Editing a minibinder against an Alteromonadales substrate binding domain

The target is a substrate binding domain-containing protein from Alteromonadales, and the sequence here may be just one domain of it.

Target sequence: MAEFCKHHPEVEIELIVTNRMVDIINDGFDLAIRTADLADSSLIARRLIDSRWVVCASPEYVAKYGTPTHPEHLKAHECLIYKYEGVGPDHWQFSEHEQDFFVQVLGRFHANSLESIKQAVLNDFGIAYLPQILIHEELQSGRLVPLLKDHTAKNLGVYAVYPRSRQPDKKLNLLVEHFRDAFQREKAYFY

The site includes a strand around target E12 to R20, another around D30 to R34, and a helical face running from K171 to F190. The binder is a 65-residue minibinder that pairs its first two strands with those target strands and lays its helix against the helical face.

Starting binder: MKEDLVEDIKLTFSPDATEETKRAALAFVLVNAMKKYKELNADDILVSMDEDGAKIIIRIVYRKN

In silico complex, binder last:
Amino acid sequence: MAEFCKHHPEVEIELIVTNRMVDIINDGFDLAIRTADLADSSLIARRLIDSRWVVCASPEYVAKYGTPTHPEHLKAHECLIYKYEGVGPDHWQFSEHEQDFFVQVLGRFHANSLESIKQAVLNDFGIAYLPQILIHEELQSGRLVPLLKDHTAKNLGVYAVYPRSRQPDKKLNLLVEHFRDAFQREKAYFY
Amino acid sequence: MKEDLVEDIKLTFSPDATEETKRAALAFVLVNAMKKYKELNADDILVSMDEDGAKIIIRIVYRKN
């Protein structure tokens, strides 16, 4: 962030870390940004951008263990499993001929932190399926290589979320459009 | 009663800021917020903007209560 401010003297950025009670209504926030399943019917969700996930490994891993050419080949590889609250963290989503399917992968390393999975893949421990935004720089530098590009289909939307009661608010609509433009401006982080 | 850990990114524009600069700054801050959101398993990103669009607050919430 400091480098950005060096080139833009008309912009001030302040970073503050605190512990506090968070109250969306009383704190005056306009919207939330979320990437999860949005089944709550009391909320409006407006898509801001697609967020692609990428199957990847280090060049060293691939040199030693080979490059998978089809998602089913992942069963013979060490796969780094991101565990979260949901079900099926070892079922990776792919597409072939416009048809989605899952591959059950195996591996000895499991973590509930995407950053931990990222560090493991950077240390040659196996193959990961990660959000592109987390590994954008590593993909550009070649520290990570993308795999199975023709079959990867995991794409989670990034949404602006707010109560249904706010839908006709002009300020909110302008804010969502500003955010949509901002994400599109940086689309290389997402897809 | 437990408090949440929050990180606020406060973005303020001078009256001289161009629309291009505002869009670039917002894009930069949002990408950084989304990276932290994914890296640290944050619960929410909350956003507010003043009436003039001169001040934007992006709050990353890491744990509720």

However plausible they look, all the structures and binding effects below are computed, not measured.

Design 1. The edit is D4V, in the binder's first strand, where the aspartate makes a backbone hydrogen bond with target R20 and rests against V22. The variant's predicted binding outperforms the starting design. Valine keeps both contacts and adds target I25, while binder K2 gains a backbone bond to target V22. An uncharged side chain probably suits this greasy patch better than a carboxylate does. D4V is carried forward.

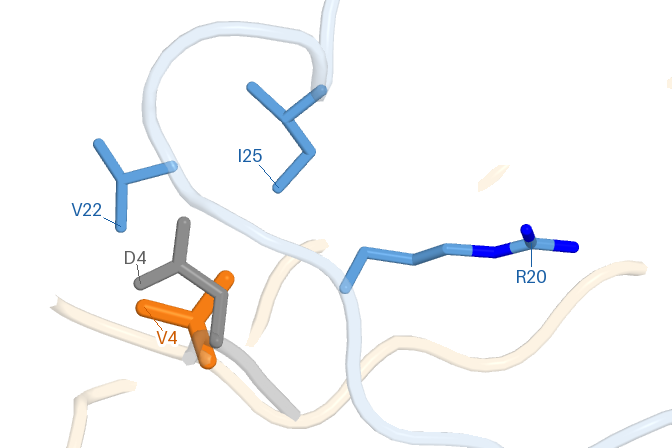
D4V beside target R20, V22 and I25, with the old side chain in gray, the new one in orange and target residues in blue. In every panel, a dashed line is a polar contact in that particular model; only those that persist from model to model count as bonds in the text.

Design 2. K10N changes a first-strand lysine that pairs through its backbone with target E14 and lies against E14 and I16. The edit leaves predicted binding essentially unchanged. Asparagine keeps the backbone pairing and trades the packing for another hydrogen bond to E14, apparently an even exchange. The lysine stays.

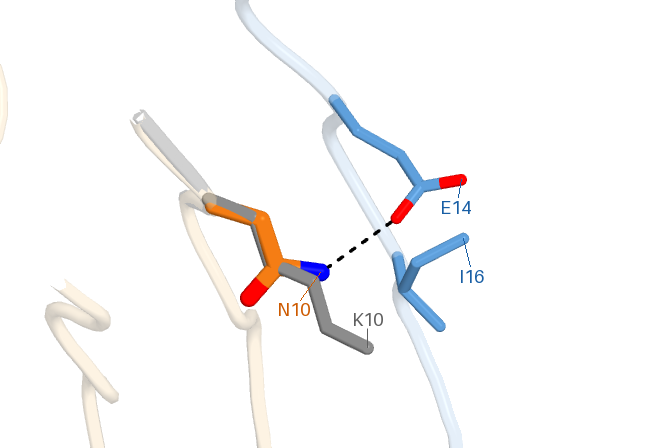
K10N with target E14 and I16.

Design 3. V4F+S14K changes the valine next to target V22 and I25, along with a loop serine that touches target E10 and bonds to its backbone. The variant's modelled grip is looser than before. Both new residues keep the old contacts, and K14 adds a hydrogen bond to the backbone of target P9, but binder E3 loses contact with target N19 and R20. The larger ring may disturb the start of the strand, though neither edit can be blamed alone. Both are dropped.

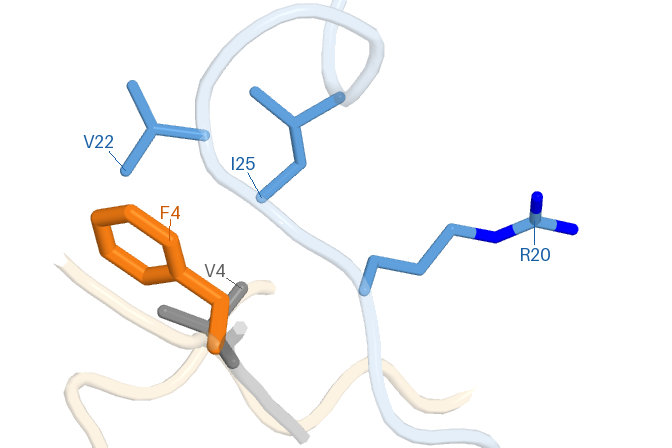
V4F with target R20, V22 and I25.

Design 4. V4Q replaces the same valine by itself, again beside target R20, V22 and I25. Predicted binding parallels the best design so far. Glutamine holds the backbone bond to R20 and the contact with I25, but gives up V22. Since a neutral polar residue does about as well as valine, the gain in design 1 may come from shedding the charge or reaching I25 more than from hydrophobicity as such. Valine is retained.

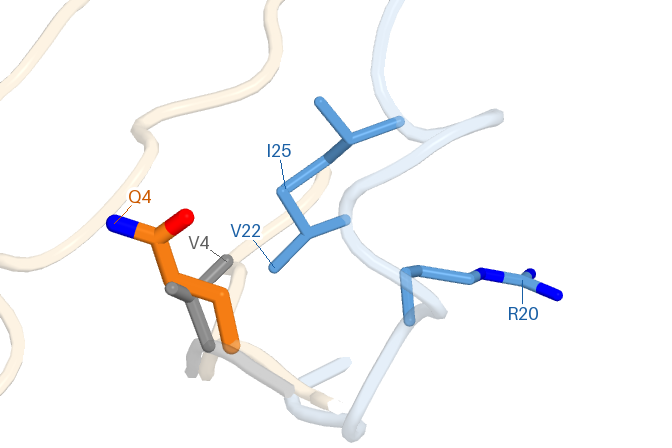
V4Q with target R20, V22 and I25.

Design 5. D44Q changes an aspartate in the binder's second strand that forms a salt bridge with target R34. The edit makes no real difference to computed binding. Glutamine loses the bridge and only grazes R34 and its surroundings, so the charge pair seems dispensable in this background. The aspartate stays.

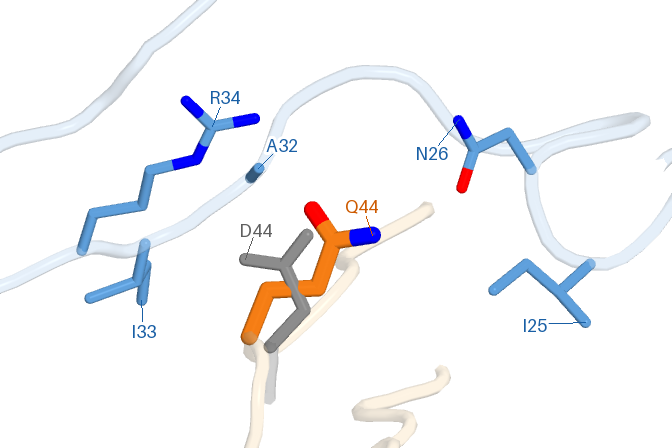
D44Q with target I25, N26, A32, I33 and R34.

Design 6. V31R+N41D combines a helix edit and a loop edit. Binder V31 sits against target E186 and Y189, while N41 touches target Y84 and hydrogen bonds to Y82 and the backbone of N112. The variant's predicted grip is tighter than before. Arginine keeps the valine's contacts and adds a salt bridge to E186. Aspartate keeps the Y82 bond, settles against S113 and now bonds to the backbone of L114.

Both make chemical sense: arginine offers a long stalk for packing with a positive tip, and a carboxylate is a good partner for a backbone NH. Their shares of the gain cannot be separated, and both are carried forward.

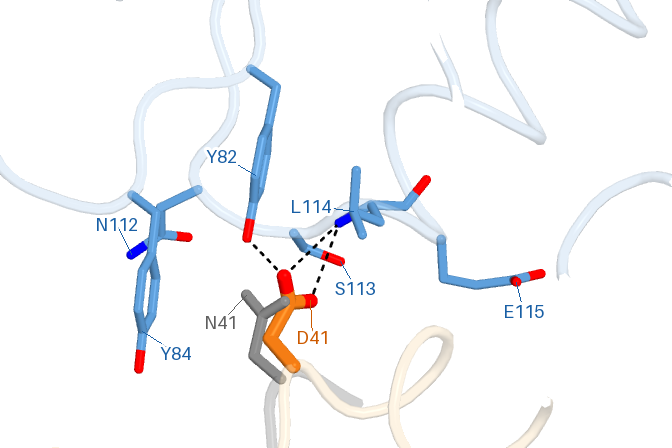
N41D with target Y82, Y84, N112, S113, L114 and E115.

Design 7. R63H changes an arginine near the binder's C-terminus that leans on target Y84 and hydrogen bonds to the backbone of N112. Modelled binding is on a par with the best design so far. The shorter histidine makes no lasting target contact, yet that loss shows no clear cost in this comparison. The arginine is kept.

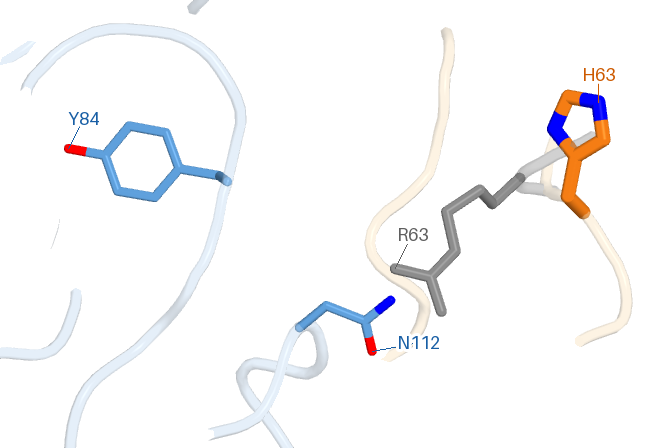
R63H with target Y84 and N112.

Design 8. A27Y replaces a helix alanine that sits against target A182, R185 and E186. The edit greatly weakens predicted binding. Tyrosine gains a hydrogen bond to E186 but loses R185, and its binder neighbors suffer too: L26 loses target A182, and R31 no longer rests against E186. The ring probably props apart two closely fitted helices, costing more than a hydrogen bond repays. Alanine stays.

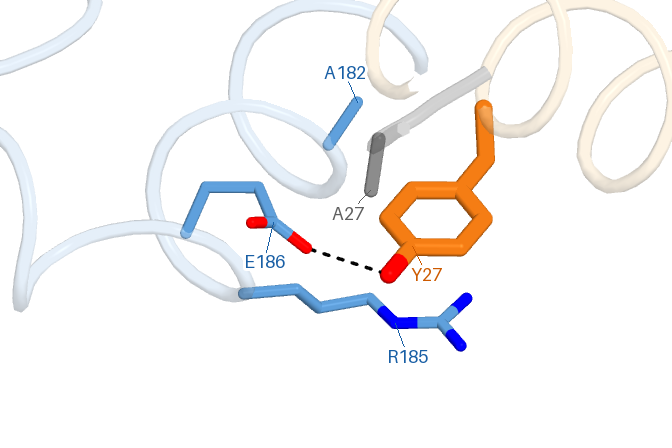
A27Y with target A182, R185 and E186.

Design 9. S48D changes a second-strand serine that lies against target F29. The variant's computed grip is looser than before. Aspartate still touches F29 but brings its negative charge close to target D30, and that repulsion is the likely cause. The edit is dropped.

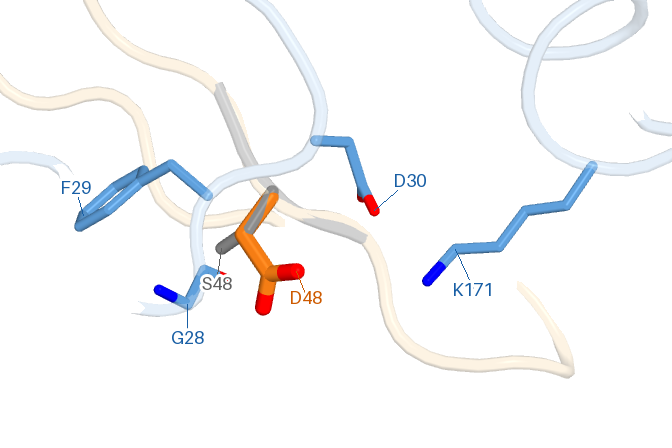
S48D with target G28, F29, D30 and K171.

Design 10. K64A trims a lysine in the binder's tail that touches target V22. Predicted binding roughly matches the best design so far. Alanine has no persistent contact with the target, which suggests the lysine's touch is worth little. The edit is not adopted.

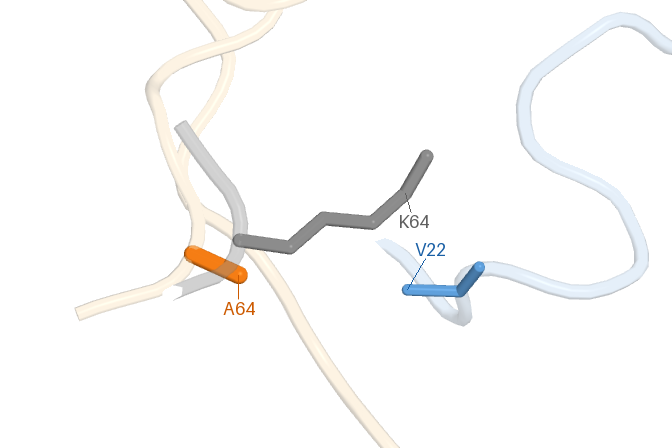
K64A with target V22.

Design 11. K64V puts a branched hydrophobic residue in place of that same lysine near target V22. This leaves modelled binding about where it was. Valine finds no stable contact either, so the position looks peripheral. The lysine remains.

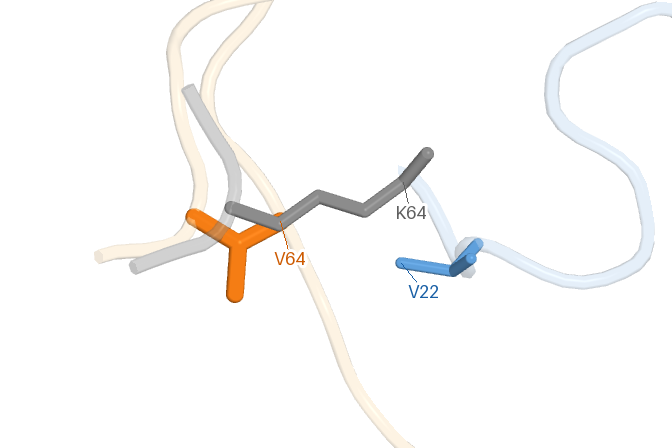
K64V with target V22.

Design 12. L30A shortens a helix leucine that sits against target F179 and F183. The variant's predicted grip is tighter than before. Alanine still touches both rings, and new contacts appear around it: binder I58 with target F179, M49 with H178, and R31 with I133. The leucine may be slightly too big for the space, so that removing it lets the surrounding residues settle onto the target. L30A is carried forward.

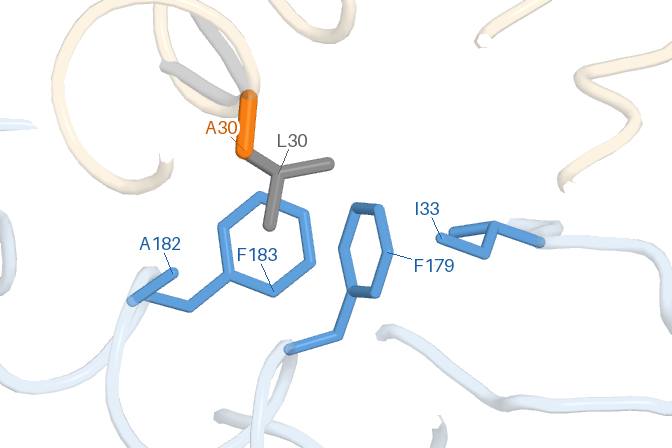
L30A with target I33, F179, A182 and F183.

Design 13. D44A changes the aspartate that lies along target R34 and forms a salt bridge with it. Computed binding underperforms the best design so far. Alanine loses R34 and only brushes I33, and binder D41 loses target S113. Because glutamine is tolerated in design 5, charge alone is an incomplete explanation. A longer polar side chain may be enough, or the position may matter more after the intervening edits. Aspartate is retained.

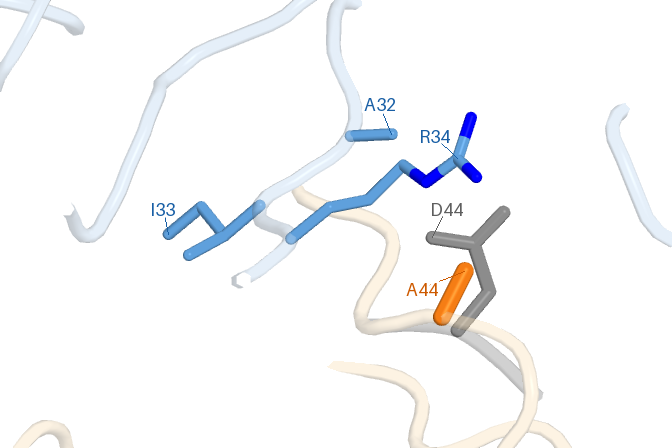
D44A with target A32, I33 and R34.

Design 14. E51I replaces a loop glutamate that forms a salt bridge with target K171. The edit sharply weakens predicted binding. Isoleucine makes no lasting target contact, and farther away binder V6 loses its side-chain contacts with target T18, R20 and I25. The bridge plausibly anchors this end of the interface, and a hydrophobic residue cannot stand in for it. Glutamate stays.

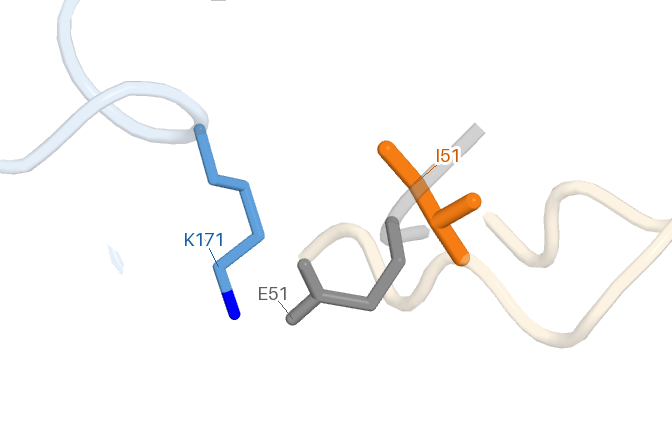
E51I with target K171.

Design 15. L26F+S48K changes the helix leucine that nestles against target H178, F179 and A182, plus the serine beside target F29. The variant's modelled grip is far looser than before. Phenylalanine shifts toward L174 and L175, keeping H178 but losing F179 and A182, while lysine touches G28 and F29 without forming a salt bridge to D30. An oversized ring displacing the helix would fit design 8, but the lysine could also contribute. Neither edit is kept.

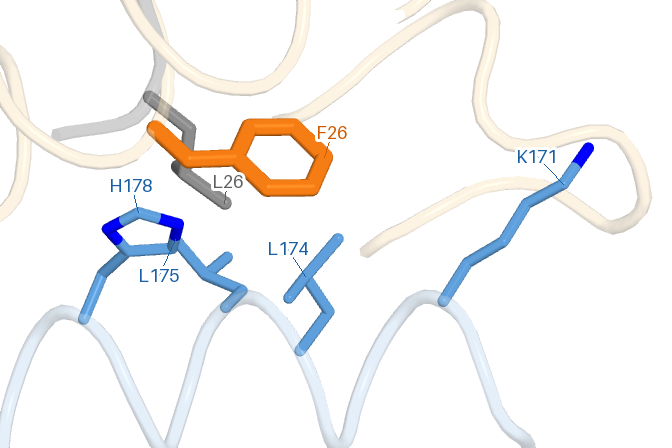
L26F with target K171, L174, L175 and H178, the old binder laid onto the new pose.

Design 16. R63H is made again, now with L30A in place, and the arginine still touches target Y84 and bonds to the backbone of N112. Predicted binding falls far below the best design so far. Histidine again has no lasting contact, and this time binder E3 loses target R20 and M21, and V6 loses I25. The local loss is the same as in design 7, so it does not explain the different outcome. A neutral result may not transfer between backgrounds. Arginine stays.

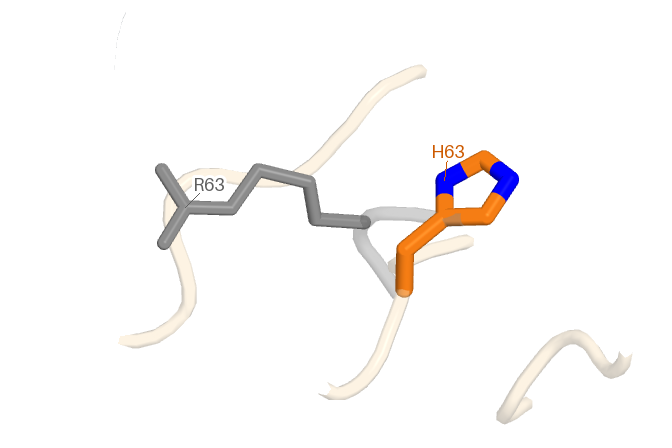
R63H with the old binder laid onto the new pose and no target residue close enough to be drawn.

The best design overall is design 12, which carries D4V+L30A+V31R+N41D. It is predicted to bind far better than the starting design, with a confidently modelled interface.

Final binder: MKEVLVEDIKLTFSPDATEETKRAALAFVARNAMKKYKELDADDILVSMDEDGAKIIIRIVYRKN

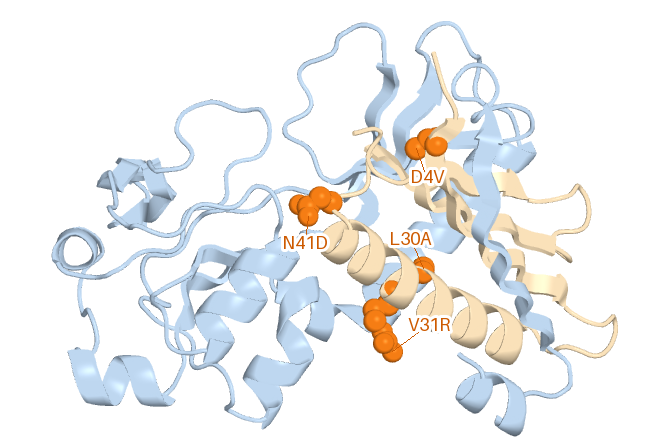
The whole final complex, with the target in pale blue, the binder in pale orange and side chains that differ from the start as orange spheres.

The predictions favor a binder that pairs its backbone along both target strands, using binder residues 2 to 14 on one side and I45, V47 and M49 on the other. Position 4 does well with an uncharged, medium-sized residue such as valine or glutamine. Against target F179, A182 and F183, the helix is favored with alanine at 27 and 30, and leucine remains the safer choice at 26.

Around that core, the predictions favor well-placed polar partners: glutamate at 51 for target K171, aspartate at 44 for R34 (with glutamine tolerated in an earlier background), and the combination of arginine at 31 for E186 with aspartate at 41 for Y82 and the L114 backbone. Arginine at 63 is worth keeping, while positions 10 and 64 tolerate the substitutions tried. What they disfavor is a bulky ring at 27, a negative charge at 48 beside target D30, and stripping the polar side chain from 44 or 51.